# Minibinder mutations against histidine--tRNA ligase

The target is the cytoplasmic-like histidine--tRNA ligase of Neognathae.

Target sequence, possibly a single domain: MSCVFPRGRSLPPARLSPQAAGEKVRATETEVLVATPQKHLLTARLKLISELWDAGIKAEMLYKKDPKLLKQLQYCEDTGIPLAAIVGEQELTDGVVKLRDVATREEVDIPREKLVAEIRRRLAP

Starting minibinder: DDELMRLIEHLYVLAGGSPEEARREFESYIKKNHGGDPSEEEYEDLAAEFVHEILKRIRYRRNQ

A model of the two together, with the target as the first chain:
């Protein structure tokens, strides 16, 4: 990959994303979307994303201007992302991450130190 | 602010770059995508866009 990021608001160069793993309905291989109801939490989201990638979990966040939480969850449904890790100010204060199963819509607060293990358990075949 | 830039650098290193490149590239991205000083909201949007491209690169590397 010779291209150095980023470019202007014009389209980026052709993506070198790997071809889909053969699943026709999924638009991405992302396993967890890191979502937030508040804009000012970018640093907290990136910290979580970095920890997930360090643990081998494919994490993403939306980059659209002012995305509402509902739109972030809809994106998961539309792209086939199975889990959403929701982090707001309350979750940061409580030391938890709200982990949502996108298909069942169940939400459970998971202590931050147990999050990676819980995600791995849910993603295991 | 300092913490955000450190996280961008960390992710950029995961994508195969260097921390010094990350700072220069992000600053260049801002100048190319914004004709003046961005507002706080615009700055965060630009950072999120920049990180999105980094995450695509990391995903690609991890799938190989």
């Amino acid at each position: 990959m010779s291209c150095v990021f980023p470019r202007g608001r014009s389209l980026p160069p052709a993506r070198l994303s790997p071809q889909a793993a053969g699943e026709k309905v999924r638009a991405t291989e992302t396993e967890v979307l890191v979502a937030t109801p508040q804009k000012h939490l970018l640093t907290a989201r990136l910290k979580l994303i970095s920890e997930l990638w360090d643990a081998g979990i494919k994490a993403e966040m939306l980059y659209k201007k002012d995305p509402k939480l509902l739109k972030q969850l809809q994106y998961c449904e539309d792209t086939g992302i199975p889990l959403a890790a929701i982090v707001g100010e309350q979750e940061l204060t409580d030391g938890v991450v709200k982990l949502r199963d996108v298909a069942t819509r169940e939400e459970v607060d998971i202590p931050r130190e147990k999050l990676v293990a819980e995600i791995r358990r849910r993603l295991a075949p | 602010d300092d913490e955000l830039m450190r996280l961008i650098e960390h992710l950029y290193v995961l994508a195969g770059g260097s921390p010094e490149e990350a700072r220069r590239e992000f600053e260049s991205y801002i100048k190319k995508n914004h004709g003046g000083d961005p507002s706080e909201e615009e700055y965060e949007d630009l950072a999120a866009e920049f990180v999105h491209e980094i995450l695509k690169r990391i995903r690609y590397r991890r799938n190989q």

All structures and binding effects here are predicted by computation, not measured in a laboratory.

## E3I+L7N+K32Y

The mutant E3I+L7N+K32Y is far less likely to bind than the starting design, by the model. In the starting binder's first helix, Glu3 rests against target Thr43, and Leu7 lies among target Thr43, Leu46 and Lys47. Binder Lys32, in the second helix, has no steady partner. The mutant cannot be placed reliably, so its contacts are unknown. A polar asparagine plausibly suits the surface around target Leu46 poorly, but the other mutations may contribute.

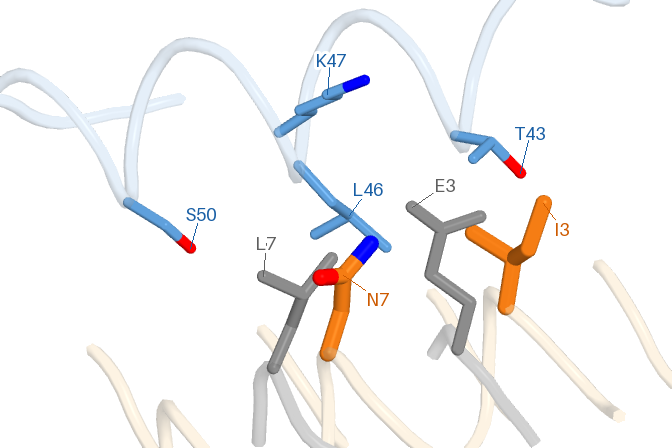
L7N and E3I, with old side chains in gray, new ones in orange, and target Thr43, Leu46, Lys47 and Ser50 in blue. These views use one predicted model apiece and draw its polar contacts as dashes; the text counts only contacts that most of the models share.

## R59M

R59M is predicted to stabilize the complex greatly, and it becomes the current lead. Arg59, in the binder's third helix, lies against target Trp53 and forms a salt bridge with target Glu60. Methionine keeps the tryptophan contact and gives up the bridge. The binder also shifts, separating its Val51 from target Met61 and its Asn63 from target Glu29. A flexible, uncharged side chain may be a better neighbor for the indole ring here, although the contacts alone do not explain so large a gain.

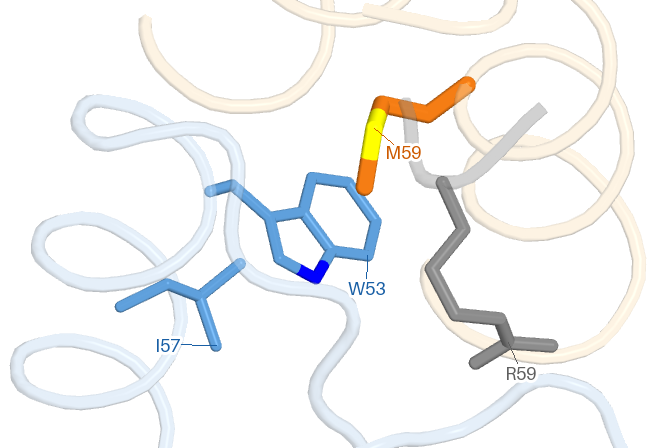
R59M beside target Trp53 and Ile57, with the old binder laid onto the new pose.

## A15M+S18M+H52I

Adding A15M+S18M+H52I to the current lead is predicted to be very harmful. Binder Ala15, in the first helix, and Ser18, in a loop, make no consistent target contact. His52, in the binder's third helix, touches target Glu60, Met61 and Tyr63 and hydrogen-bonds to the Met61 backbone. Isoleucine's side chain cannot make that bond, which is one possible cause. With no trustworthy pose for the mutant, the added bulk of the methionines cannot be ruled out.

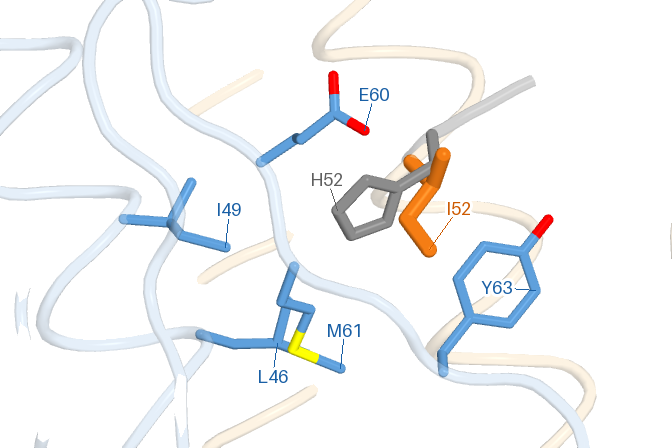
H52I laid onto the earlier design's pose, with target Leu46, Ile49, Glu60, Met61 and Tyr63.

## E53R+R57Y+I58M

With E53R+R57Y+I58M, all in the third helix, the binder is more likely to bind, by the model, so these mutations join R59M in the current lead. Binder Glu53 hydrogen-bonds to target Tyr63, whereas the new arginine lies against that residue. Binder positions 57 and 58 have no steady target contact before or after.

The pose adjusts, bringing binder Leu11 onto target Leu46 and Ile49, and binder Leu14 onto target Ser50. The benefit may come from this reseating or from arginine's compatibility with aromatic rings, but no single mutation can be credited.

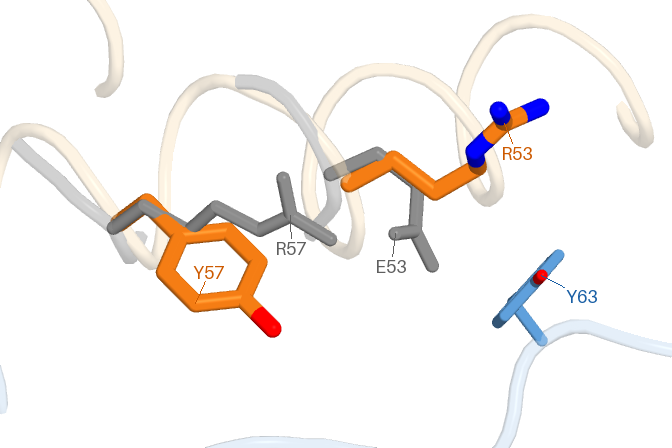
E53R and R57Y, shown with target Tyr63.

## E3A+L7K+K56N

E3A+L7K+K56N is predicted to destabilize the complex severely. The current lead has salt bridges from binder Glu3 to target Lys47 and from binder Lys56, in the third helix, to target Glu60. That binder lysine also touches target Trp53. Neither alanine nor asparagine can keep a salt bridge, and L7K puts a positive charge where leucine meets target Leu46 and Lys47. Any of these could matter, and the model finds no dependable arrangement for the mutant.

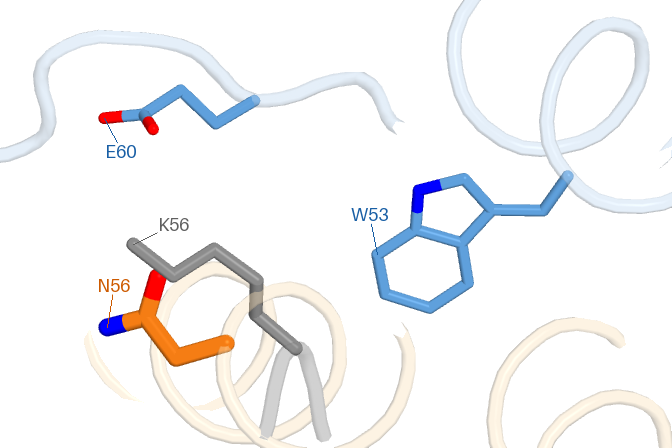
K56N laid onto the earlier design's pose, near target Trp53 and Glu60.

## L7D+E44V+V51I

By the model, L7D+E44V+V51I is much less likely to bind than the current lead. Binder Asp7 stays beside target Leu46 and gains a salt bridge to target Lys47, but leaves target Thr43. In the binder's third helix, Val44 only grazes target Leu42, while Ile51 reaches target Leu42 and Met61 as well as Leu46. In the shifted pose, binder Leu11 loses target Ile49, Ser50 and Trp53. One reading is that the new salt bridge cannot repay the cost of drawing a carboxylate out of water onto a nonpolar surface.

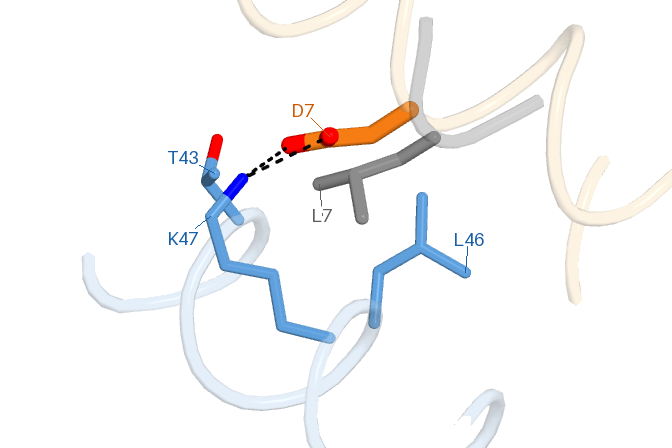
L7D with target Thr43, Leu46 and Lys47.

## L7V+Y12W+K56R

The combination L7V+Y12W+K56R is predicted to be harmless but no help, so the current lead stays. Binder Val7 keeps target Leu46 and Lys47 while losing Thr43. Binder Trp12, in the first helix, reaches target Phe5 and Pro6, where tyrosine has no steady contact. Binder Arg56 retains the bridge to target Glu60 but leaves target Trp53. A smaller nonpolar residue thus seems acceptable at binder position 7, though gains and losses could be cancelling.

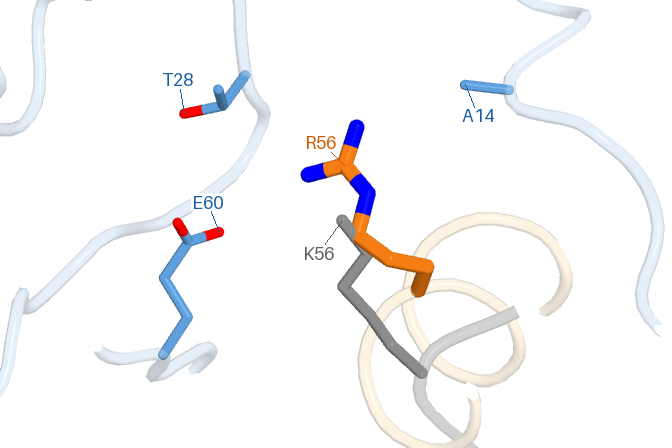
K56R with target Ala14, Thr28 and Glu60, the old binder superimposed on the new pose.

## Y29F+E41D+R61L

Y29F+E41D+R61L leaves predicted binding about the same and is not kept. Binder position 29, in the second helix, has no steady target contact with either ring. In the binder's third helix, the shorter Asp41 loses the salt bridge that Glu41 makes with target Lys39, and Leu61 newly brushes target Arg9. That bridge appears dispensable, as ion pairs exposed to water often are.

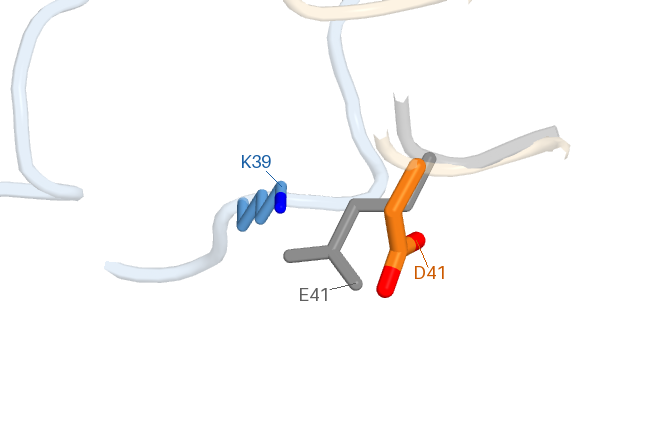
E41D and target Lys39, with the old binder laid onto the new pose.

## L14M+K32R+E44L

The model finds L14M+K32R+E44L about as likely to bind as the current lead, which stands. Leu14, in the binder's first helix, covers target Ser50, Trp53 and Asp54, while methionine keeps only Trp53. Binder Leu44 meets target Leu42 as the glutamate does, suggesting that charge is not essential there, and binder Arg32 finds no steady partner. Binder His10 gains hydrogen bonds to target Ser50 and Asp54, perhaps offsetting packing lost by binder positions 11 and 14.

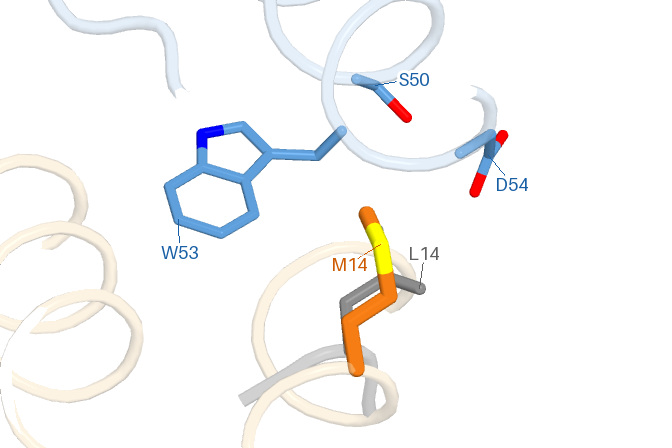
L14M near target Ser50, Trp53 and Asp54, with the old binder overlaid on the new pose.

## K56R

On its own, K56R is predicted to be harmless, with no gain to carry forward. Binder Arg56 reproduces the lysine's contact with target Trp53 and its salt bridge to target Glu60, although a shift takes binder Arg53 off target Tyr63. Either long, positive side chain seems to serve at this position.

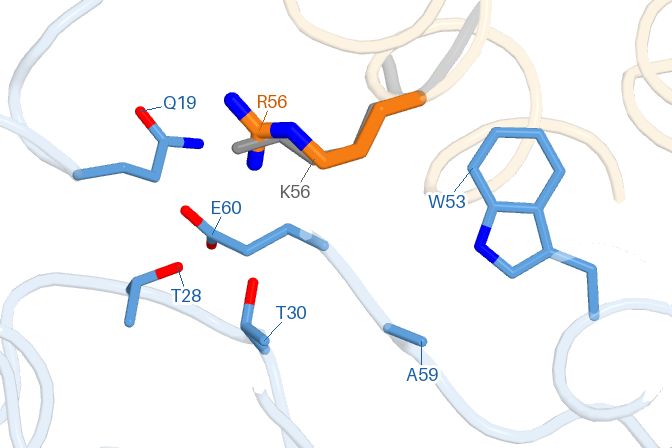
K56R among target Gln19, Thr28, Thr30, Trp53, Ala59 and Glu60, with the old binder laid onto the new pose.

## E3R+E41I+K56S

A large destabilization of the complex is predicted for E3R+E41I+K56S. These mutations remove the binder's salt-bridge partners for target Lys47, Lys39 and Glu60, respectively, and binder Arg3 may also repel target Lys47. No reliable pose is available to check this. Since the bridge to target Lys39 is lost without harm in Y29F+E41D+R61L, binder positions 3 and 56 are the likelier causes.

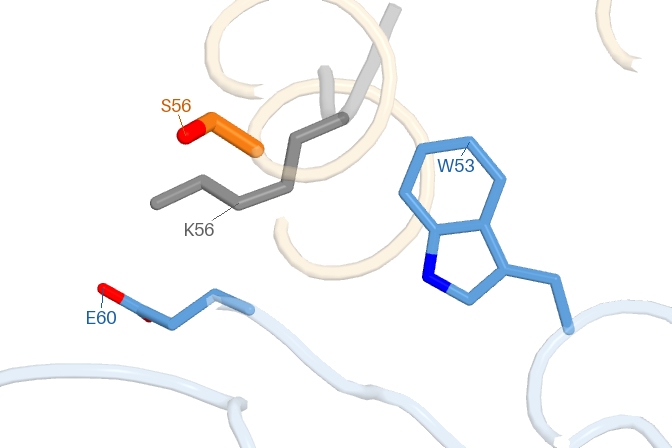
K56S placed on the earlier design's pose, beside target Trp53 and Glu60.

## R62A

R62A is predicted neither to stabilize nor to destabilize the complex appreciably, and is not adopted. Arg62, near the end of the binder's third helix, has no steady partner in the current lead, while alanine touches target Lys58 in a shifted pose. Binder Leu11 loses target Leu46, Ile49 and Trp53, as binder Ala48 gains target Leu42 and binder Val51 gains target Met61. The long arginine appears unnecessary.

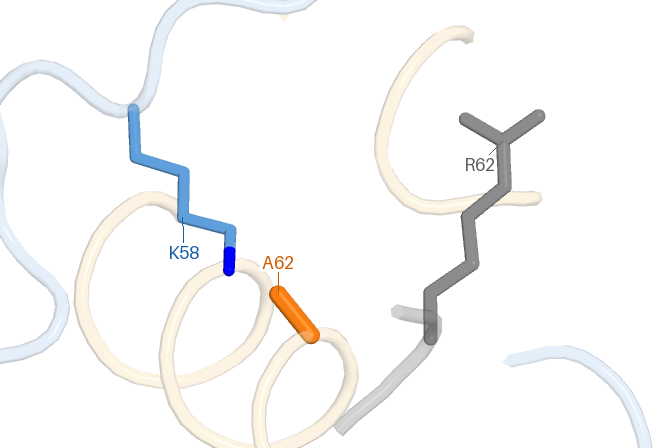
R62A and target Lys58, with the old binder superimposed on the new pose.

## L11V

The single mutation L11V makes the binder far less likely to bind, by the model. In the current lead, Leu11 extends from the first helix to target Leu46, Ile49, Ser50 and Trp53. Valine merely skims Ser50, and binder Leu14 and Glu44 also lose contacts. Valine probably lacks the reach for this patch, and its branching near the backbone is less favorable in a helix. Several harmless mutants also lose some of the leucine's contacts, so that loss alone is an incomplete explanation.

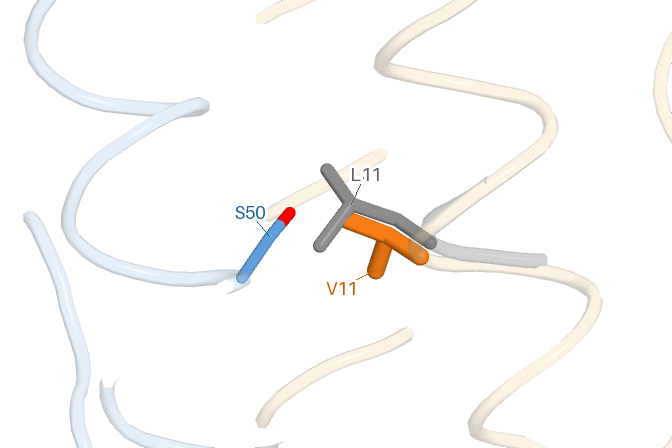
L11V beside target Ser50, with the old binder laid onto the new pose.

## L7D+V51A+L55Q

L7D+V51A+L55Q is predicted to be strongly harmful. Binder Asp7 again pairs with target Lys47. Binder Ala51 makes only glancing contact with target Leu46 and Met61, whereas valine sits against Leu46. In the third helix, binder Gln55 keeps the leucine's contact with target Trp53, reaches target Glu60 and hydrogen-bonds to the backbone of target Met61. All three mutations reduce nonpolar surface, and the new polar interactions apparently do not compensate.

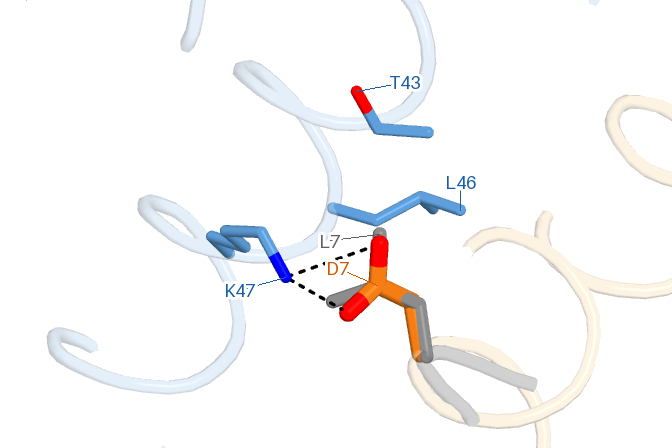
L7D alongside target Thr43, Leu46 and Lys47.

## L14M+E49K+Y60E

Compared with the current lead, L14M+E49K+Y60E is less likely to bind, by the model. Binder Met14 keeps the leucine's partners, and binder position 49, in the third helix, still touches target Tyr63 despite its reversed charge. Farther along that helix, Tyr60 lies against target Glu29, Thr30 and Lys58, and hydrogen-bonds to target Thr30 and the backbone of target Ala59. Glutamate holds none of these, making Y60E the most plausible cause, though it is not tested alone.

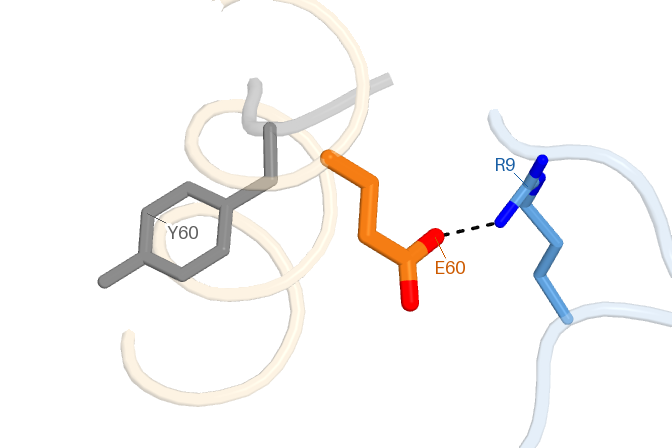
Y60E with target Arg9, the old binder overlaid on the new pose.

## L14N+M59R+Y60F

The mutant L14N+M59R+Y60F is predicted to destabilize the complex greatly. Binder Asn14 keeps target Trp53 and hydrogen-bonds to target Asp54, but loses target Ser50. Binder Arg59 touches target Trp53 and bonds to its backbone. Binder Phe60 preserves the tyrosine's packing without its hydrogen bonds. Reversing the helpful R59M is a natural suspect, although the missing hydroxyl and the polar residue at binder position 14 may add to the cost.

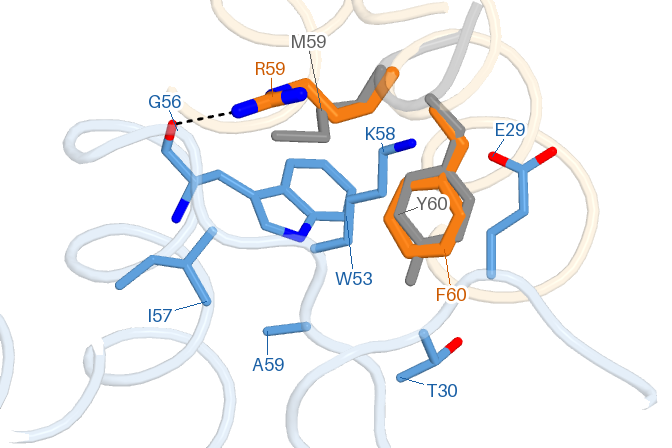
Y60F and M59R with target Glu29, Thr30, Trp53, Gly56, Ile57, Lys58 and Ala59.

## H52R

H52R is predicted to be harmless, and does not displace the current lead. Binder His52 rests against target Tyr63 in this design, while arginine instead forms a salt bridge with target Glu60 and a hydrogen bond to the backbone of target Met61. The pose shifts and binder Leu11 gives up some packing, so the exchange seems roughly even.

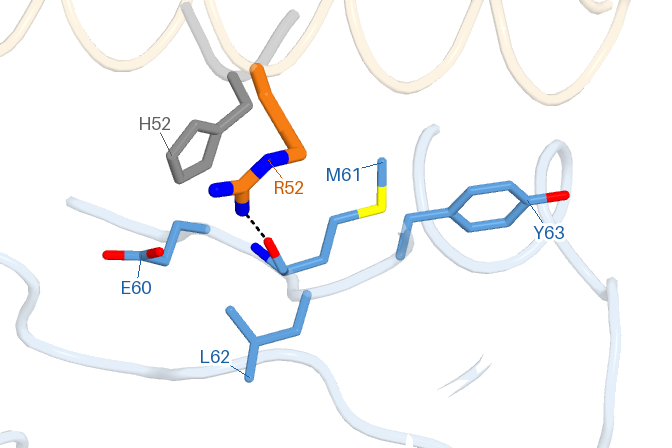
H52R with target Glu60, Met61, Leu62 and Tyr63.

## E53R+R57Y+I58M+R59M

The best design overall carries E53R+R57Y+I58M+R59M. By the model, it is far more likely to bind than the starting design, and its interface is predicted with confidence.

Final sequence: DDELMRLIEHLYVLAGGSPEEARREFESYIKKNHGGDPSEEEYEDLAAEFVHRILKYMMYRRNQ

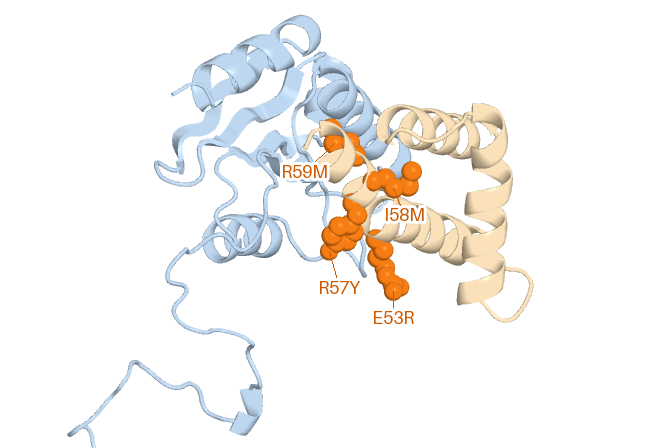
The final complex, with the target in pale blue, the binder in pale orange and the side chains changed by E53R+R57Y+I58M+R59M as orange spheres.

## What this target wants from a binder

The predictions favor nonpolar side chains at binder positions 7, 11, 14, 51, 55 and 59, covering the target's helical face around Leu46, Ile49 and Trp53. Single mutations give the clearest evidence: leucine over valine at binder position 11, and methionine over arginine at 59. Binder Val7 and Met14 each appear tolerable in combination with other mutations.

Around that core, the predictions favor an acidic residue at binder position 3 facing target Lys47, lysine or arginine at 56 facing target Glu60, and tyrosine at 60 against the target loops bearing Thr30 and Ala59. The need for each is inferred from combined mutations. Histidine or arginine serves at binder position 52, while binder positions 41, 44 and 62 allow some variation.

The predictions argue against shortening binder Leu11, restoring Arg59, or removing the salt bridges of binder positions 3 and 56 together. They also disfavor every mutant with a polar or charged residue at binder position 7, even when that residue gains a salt bridge.